# An antibody Fv against a RelE/ParE family toxin

Our target is a bacterial toxin of the RelE/ParE family, from a type II toxin-antitoxin system. The site we are looking at is mostly helical, with a short strand and a loop along one edge.

Here is the target: MAEVSIRFHPLAAEEAEAARSWYFQRNASLSDAFLQELDVAVRNIAEGPERWPSFHSRFRRYLLRRFPFSVVYRSKGAVIEVLAVAHHRRKPGYWRDR

And here is the starting Fv: VH: QVQLQESGPGLVKPSETLSLTCTVSGGKINYEIEYWTWIRQSPGKGLEWIGHITYSGSTNYNPSLKSRLTISIDTSKTQFSLKLSSVTAADTAIYYCVRSFNAYSYLIWGQGTMVTVSS VL: DIQMTQSPSSLSASVGDRVTITCQASQDIDDYLNWYQQKPGKAPKLLIYDASNLHTGVPSRFSGSGSGTDFTFTISSLQPEDIATYFCQHIDDTRSAFGGGTKVEIK

Here is the predicted structure of the unmutated complex.
Amino acid sequence: MAEVSIRFHPLAAEEAEAARSWYFQRNASLSDAFLQELDVAVRNIAEGPERWPSFHSRFRRYLLRRFPFSVVYRSKGAVIEVLAVAHHRRKPGYWRDR
Amino acid sequence: QVQLQESGPGLVKPSETLSLTCTVSGGKINYEIEYWTWIRQSPGKGLEWIGHITYSGSTNYNPSLKSRLTISIDTSKTQFSLKLSSVTAADTAIYYCVRSFNAYSYLIWGQGTMVTVSS
Amino acid sequence: DIQMTQSPSSLSASVGDRVTITCQASQDIDDYLNWYQQKPGKAPKLLIYDASNLHTGVPSRFSGSGSGTDFTFTISSLQPEDIATYFCQHIDDTRSAFGGGTKVEIK
Repeated sequence: MAEVSIRFHPLAAEEAEAARSWYFQRNASLSDAFLQELDVAVRNIAEGPERWPSFHSRFRRYLLRRFPFSVVYRSKGAVIEVLAVAHHRRKPGYWRDR
Repeated sequence: QVQLQESGPGLVKPSETLSLTCTVSGGKINYEIEYWTWIRQSPGKGLEWIGHITYSGSTNYNPSLKSRLTISIDTSKTQFSLKLSSVTAADTAIYYCVRSFNAYSYLIWGQGTMVTVSS
Repeated sequence: DIQMTQSPSSLSASVGDRVTITCQASQDIDDYLNWYQQKPGKAPKLLIYDASNLHTGVPSRFSGSGSGTDFTFTISSLQPEDIATYFCQHIDDTRSAFGGGTKVEIK
């Protein structure tokens, strides 16, 4: 099994925390469910980074099941870089220059 | 909102074990994507990374401290802890706990707690 | 093991001056370098991440540049509230290393 390291871009980390905080203020259980899905997403990406759909050429996208967010990532050597935790209403590709 | 608070004795005698706890509120510590980090700051060495732990118990330690260092996590109490054995005056510092999504950048810091190693 | 050499260790400047701080890594770290501001009695605060990107809410007078081993942090017009110690940091998923810090004071 190849050793795959996941790295969050700081803006992706900010997006994840902003979403978590927004859900927490609505309902603490939603906040927990969001983080749980994000955790599962990162694990699934790490286990098989090539399994998920290509997205804008060199990127790939993992859709969360119960939340309107996608984890956008790319390979950077032996590291998988999460470029965005992107709300589906955001402008497509806004993370491209990260 | 996630908040971090360091706690433990402010004074530790030389050769004893320094023991600190970081209590996490406003969230859980059940997710592998989160890194729970200890950092210290002293007049002589400035800021120094101590190490981190993830939910599963995976750790990375500063090599200069590794032989004396244990970081552990207690998910049921929403806490993680630091033990540093055989302390000397060089271990006198302000100790911070920090949370991040992996170790990319340190956005959420505790308030810091001063630990003095003195006879 | 990566060492960060930061200079100067301290500086004094007048309000409105351009302030420049440098940080050198012992080996190529790409652009994985952050800059922090720390005021007395407070935890460090992230200003710049990945060498050149402003963290949310950071004033535009702060900037960073560089890649590889040589990095620069700049305050374009020093303000009284910028009195602080500034640190560079390299970070990856297994370790982190800080520069020695630069204390910035007003003349």

Binder residues carry HC or LC, for the heavy or light chain, and residues without a prefix belong to the target. Numbering runs sequentially along each chain, with no antibody numbering scheme. Every structure and outcome is computed, and none has been confirmed by experiment.

At the start, CDR-H1 lies along the target helix bearing D32 to V42. CDR-H3 reaches across the strand at R7 and the helix that begins at P10, and the light chain meets that region too. Each candidate is made from the best design so far, the incumbent, and compared with it.

## The light chain around P10 and E14

We begin with LC Y32->P and LC H55->F. The tyrosine, in CDR-L1, rests against R7 and hydrogen-bonds to K76. The histidine, in CDR-L2, lies against E14 and hydrogen-bonds to it.

This candidate's predicted binding is stronger than that of the starting design, so it becomes the incumbent. The proline makes no lasting contact, while the phenylalanine covers both L11 and E14, and HC V2 now meets R20. A nonpolar ring beside L11 may be worth more than an exposed hydrogen bond, but we cannot separate the two mutations.

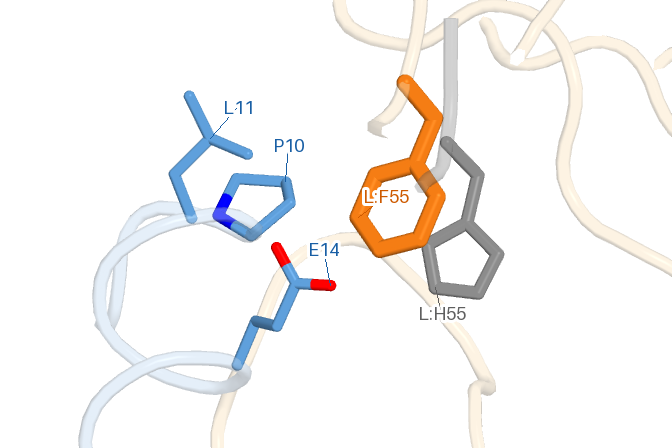
LC H55->F beside target P10, L11 and E14, with the old side chain gray, the new one orange and target residues blue, as in all the close-ups. Each close-up shows one of several predicted models, with close polar atoms joined by dashes; a bond that most other predictions lack is treated as absent in the text.

Next comes LC Y49->E. This framework tyrosine lies across H9, P10 and L11.

Judged against the incumbent, the candidate's predicted hold is far looser, and we discard it. No reliable pose emerges, so there are no new contacts to read. Presumably the proline and leucine need a broad covering surface, which a charged carboxylate supplies poorly.

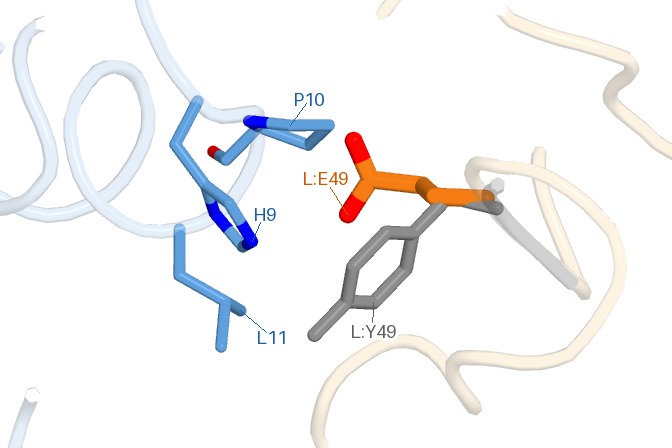
LC Y49->E near target H9, P10 and L11, with the variant laid onto the earlier design's pose.

## CDR-H1 and the loops facing R7

Over in CDR-H1, we try HC I33->V. The isoleucine nestles against L38, D39 and V42, and its backbone hydrogen-bonds to D39.

This mutation is predicted to disfavor binding, and the incumbent stays. Valine keeps the same neighbors and the same backbone bond. The likely difference is the missing carbon, which would leave this largely nonpolar patch less snugly filled.

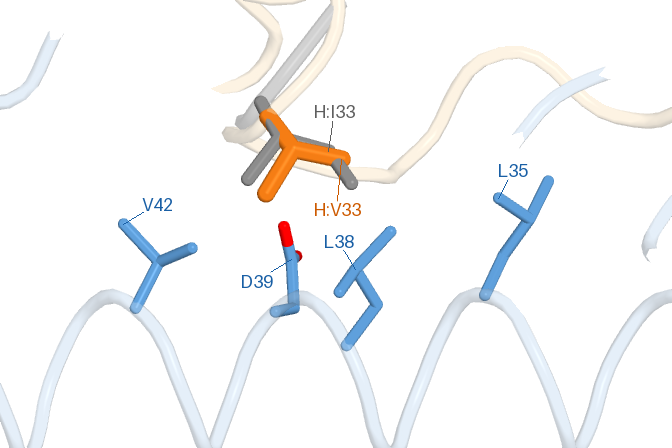
HC I33->V among target L35, L38, D39 and V42.

Now take LC I91->Y, in CDR-L3. The isoleucine began with a backbone hydrogen bond to R7, but has no consistent target contact in the incumbent.

Compared with the incumbent, the candidate's computed binding is better, and we carry it forward. The tyrosine lies against R7, while HC Y104 gives up its own contact there. Aromatic rings make good partners for arginine's flat, charged end, which may account for the gain.

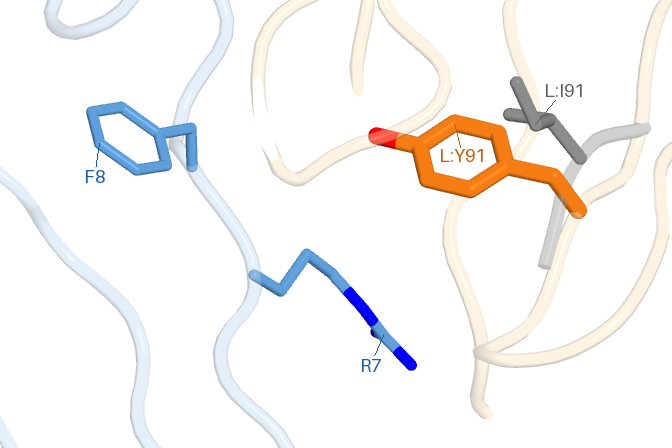
LC I91->Y beside target R7 and F8.

The next candidate combines HC E34->F, HC L107->K, LC P32->Y and LC T56->M. HC E34 only grazes L35, HC L107 rests on A13, and LC P32 now touches R7. LC T56 both contacts and hydrogen-bonds to E14.

Predicted binding comes out on par with the incumbent's, so we keep none of these. The phenylalanine reaches L35, the lysine forms a salt bridge with E14, and the methionine touches E14 without the hydrogen bond. The restored tyrosine just brushes R7 and K76. Meanwhile HC V2 and HC G26 lose R20, and HC F101 loses L35. Gains and losses may simply cancel.

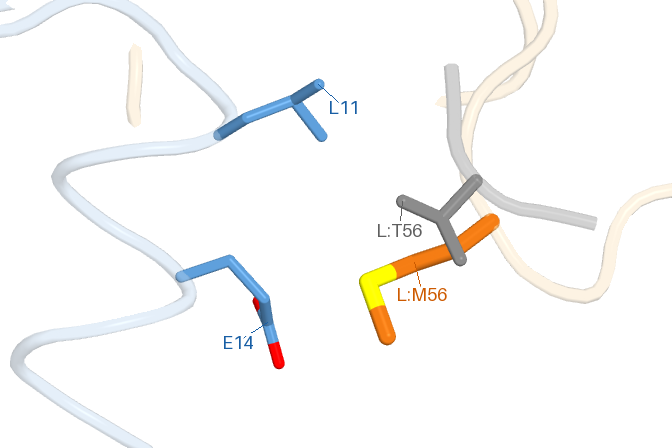
LC T56->M beside target L11 and E14.

Back in CDR-H1, consider HC I29->H, at a residue with no regular contact with the target.

The candidate's modelled hold is firmer than the incumbent's, and it takes over. The histidine makes no regular contact either, but things shift elsewhere. HC K28 trades its salt bridge with D32 for a backbone hydrogen bond. HC Y104 returns to R7 and bonds to the backbone of F8, while LC D31 loses a salt bridge with R7. An effect on loop shape is plausible, though the contacts do not settle the cause.

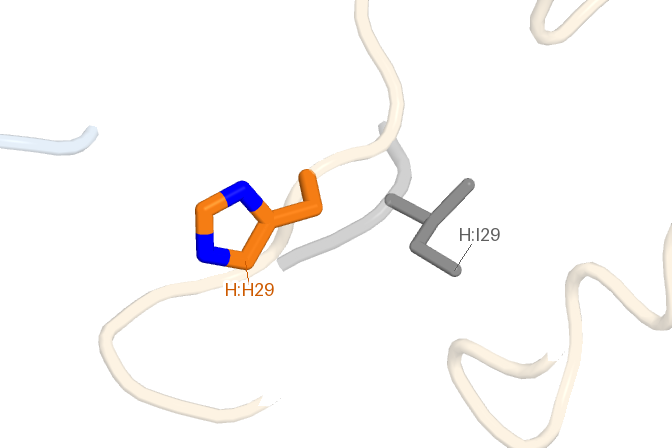
HC I29->H, with no target residue close enough to be drawn.

## The D32 helix and CDR-H3

We now combine HC K28->P, HC Y31->R, LC P32->E and LC Y91->T. The lysine leans on D32 and bonds to it through its own backbone. HC Y31 hydrogen-bonds to the backbone of D32 and lies along L35, Q36 and D39. Neither light-chain residue holds a stable contact in this incumbent.

Together, these mutations are predicted to disfavor binding heavily. The candidate has no dependable pose, and we set it aside. Proline cannot donate a backbone hydrogen bond, and arginine lacks tyrosine's ring, so the grip on this helix may suffer twice. Still, no single mutation can be blamed from this comparison.

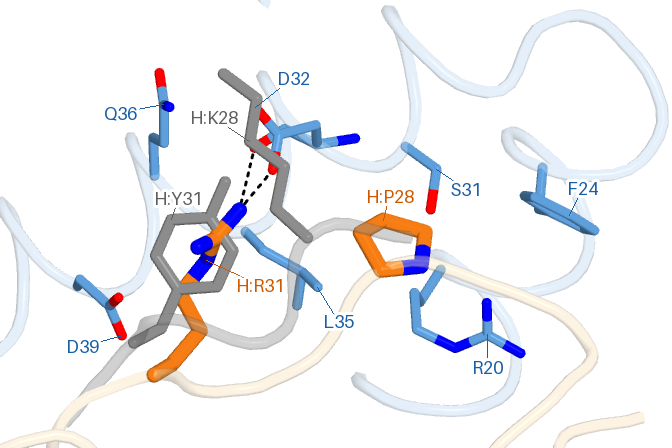
HC Y31->R and HC K28->P, with target R20, F24, S31, D32, L35, Q36 and D39.

Next we pair HC Y104->Q with LC Y91->S. The CDR-H3 tyrosine contacts R7 and P10 and hydrogen-bonds to the backbone of F8. The light-chain tyrosine is not steadily engaged.

Set against the incumbent, computed binding is far worse, and the pair is dropped. Glutamine scarcely reaches R7, and serine finds no lasting partner, although LC D31 regains its salt bridge with R7. Removing both rings probably leaves this edge of the site poorly covered, with the share of each unknown.

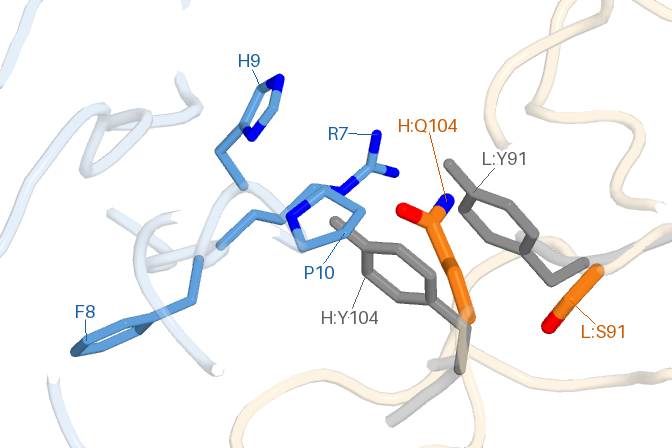
HC Y104->Q and LC Y91->S near target R7, F8, H9 and P10.

Now for HC K28->N alone, at the lysine that touches D32 and makes a backbone bond to it.

Predicted binding is weaker than the incumbent's, so lysine stays. Asparagine still touches D32, but the backbone bond is gone. A longer, positive side chain may seat the loop better beside this acidic residue, even without a persistent salt bridge.

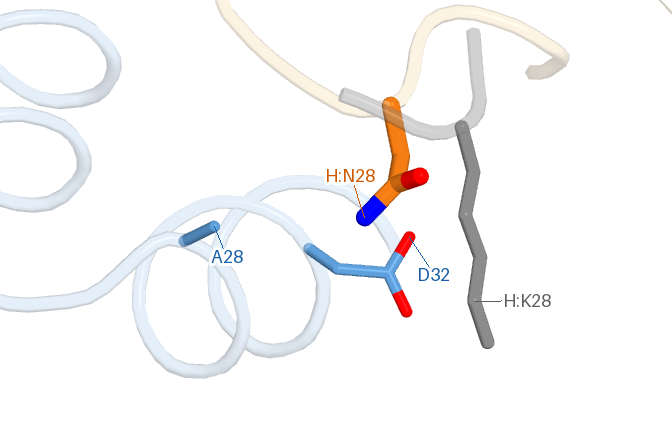
HC K28->N beside target A28 and D32.

The following candidate carries HC G26->D, HC G27->R, HC F101->T and LC F55->D. HC G26 skims R20 and F24, and HC G27 skims F24 and D32. HC F101 sits among A13, A16, E17 and L35, while LC F55 covers P10, L11 and E14.

Its predicted hold is far looser than the incumbent's, with no trustworthy pose, and we move on without it. Threonine would leave much of the phenylalanine's space empty, and the light-chain aspartate would put negative charge beside E14. Replacing the glycines could also strain CDR-H1. Any of these might contribute.

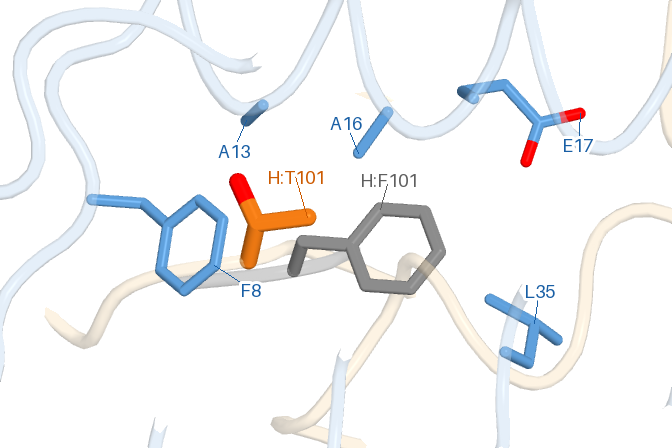
HC F101->T among target F8, A13, A16, E17 and L35, with the variant laid onto the earlier design's pose.

Here is HC Y31->R by itself. Recall that this tyrosine lies along L35, Q36 and D39 and bonds to the backbone of D32.

The mutation is predicted to disfavor binding strongly, and the incumbent stands. Arginine retains only the contact with L35. You might expect a positive charge to suit a helix carrying two aspartates, but the site seems to prefer a rigid ring with a well-placed hydroxyl.

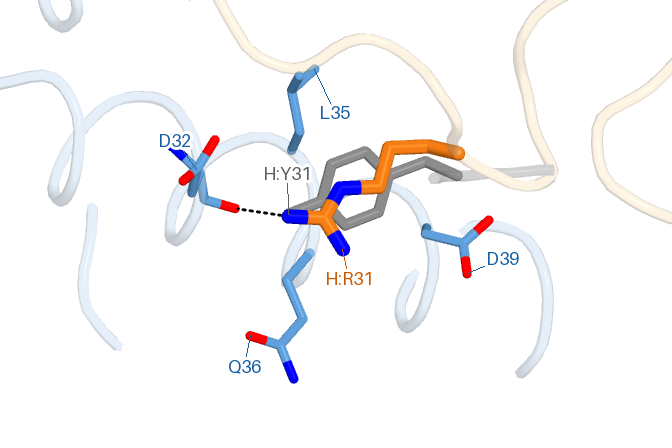
HC Y31->R beside target D32, L35, Q36 and D39.

## Around P10 and along the D32 helix

Now we bring together HC E34->L, HC S105->V, LC D31->N and LC R95->L. The glutamate is at the fringe of L35, and the serine, in CDR-H3, rests on P10. The two light-chain residues have no consistent target contact.

Against the incumbent, computed binding is better, and all four mutations go forward. Only the valine steadily touches the target, still at P10, while HC Y104 loses its contacts with R7, F8 and P10. Valine may suit the proline ring better than serine does, and shedding three charges may help. The contacts give no clear explanation, and no mutation is isolated.

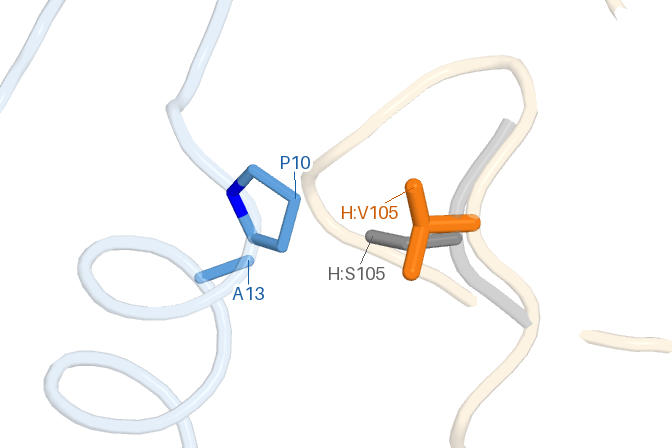
HC S105->V beside target P10 and A13.

We turn to HC K28->R, where lysine still has its contact and backbone bond with D32.

Predicted binding is on par with the incumbent's, and we retain lysine. Arginine preserves both interactions. Taken with the asparagine result, this suggests that either long, positive side chain serves here.

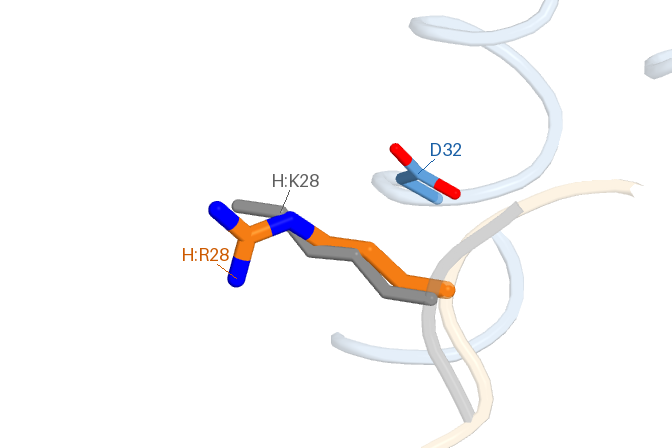
HC K28->R beside target D32.

Another candidate joins HC Y31->R with HC N102->T, LC I29->N and LC T94->Y. The tyrosine has its familiar contacts from D32 to D39, and the asparagine hydrogen-bonds to the backbone of F8. Neither light-chain residue regularly meets the target.

The modelled hold is looser than the incumbent's, so we leave this set behind. This time arginine touches L35, Q36 and D39 and hydrogen-bonds to Q36, but again misses the backbone of D32. Threonine keeps the bond to F8 and also leans against it. LC N29 stays unengaged, and LC Y94 grazes S5. Elsewhere, HC H29 reaches R20, and HC Y104 regains R7 and P10. Losing HC Y31 is a plausible cause, given its earlier result, though the other mutations may matter.

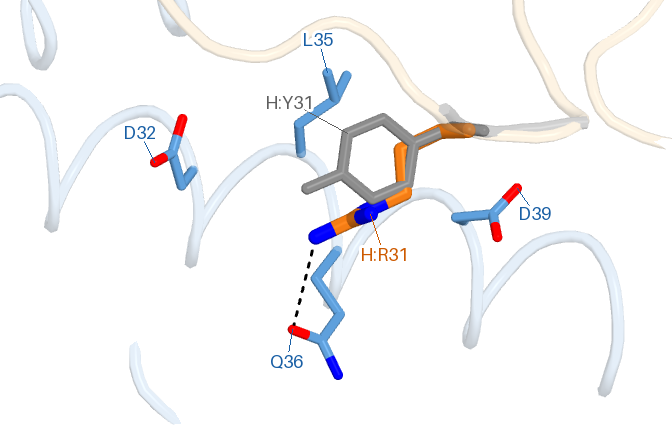
HC Y31->R with target D32, L35, Q36 and D39.

Consider HC I33->F, at the isoleucine that contacts L38, D39 and V42 and bonds to D39 through its backbone.

This mutation is predicted to disfavor binding, and isoleucine stays. The ring picks up L35 and keeps touching L38 and D39, but loses V42 and the backbone bond. With smaller valine also falling short, the patch appears to select for both size and shape.

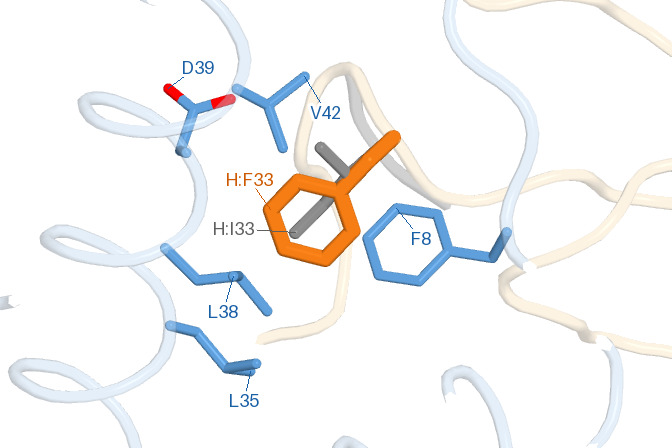
HC I33->F among target F8, L35, L38, D39 and V42.

## The whole interface

The incumbent we are left with is the best design overall. It carries HC I29->H, HC E34->L and HC S105->V, together with LC D31->N, LC Y32->P, LC H55->F, LC I91->Y and LC R95->L. Its predicted binding is far better than the starting design's, and its interface is modelled with confidence.

Here is its sequence: VH: QVQLQESGPGLVKPSETLSLTCTVSGGKHNYEILYWTWIRQSPGKGLEWIGHITYSGSTNYNPSLKSRLTISIDTSKTQFSLKLSSVTAADTAIYYCVRSFNAYVYLIWGQGTMVTVSS VL: DIQMTQSPSSLSASVGDRVTITCQASQDIDNPLNWYQQKPGKAPKLLIYDASNLFTGVPSRFSGSGSGTDFTFTISSLQPEDIATYFCQHYDDTLSAFGGGTKVEIK

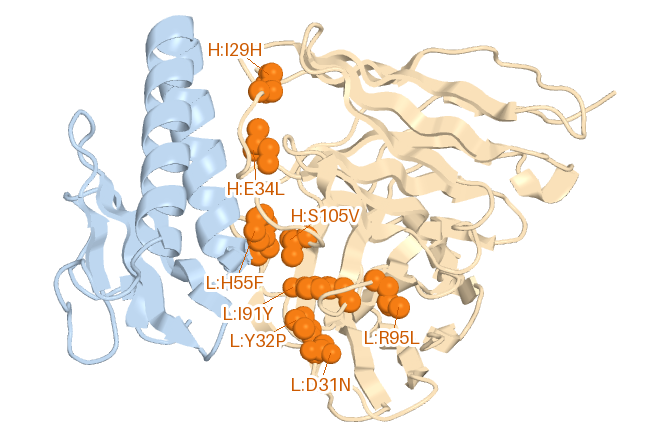
The whole final complex, with the target pale blue, the binder pale orange and side chains that differ from the start as orange spheres.

So what does this target want? Along the D32 helix, the predictions favor a long, positive side chain at HC 28, tyrosine at HC 31, and isoleucine at HC 33 against L38 and V42. Backbone hydrogen bonds from HC E32 and HC I33 to D39 accompany that fit.

In the middle, the favored design places the ring of HC F101 between the helices, pairs HC R99 with E17, and bonds HC N102 to the backbone of F8. None of these is tested alone. Around P10 and L11, the predictions favor aromatic and nonpolar cover, most clearly from LC Y49, with LC F55 and HC V105 supported only in combination. They also favor tyrosine at LC 91 and histidine at HC 29, although neither holds a steady contact in the final complex.

They argue against putting charged side chains in place of LC Y49 or HC Y31, removing the rings at HC 104 and LC 91 together, shortening HC 28 to asparagine, and swapping HC I33 for smaller valine or bulkier phenylalanine.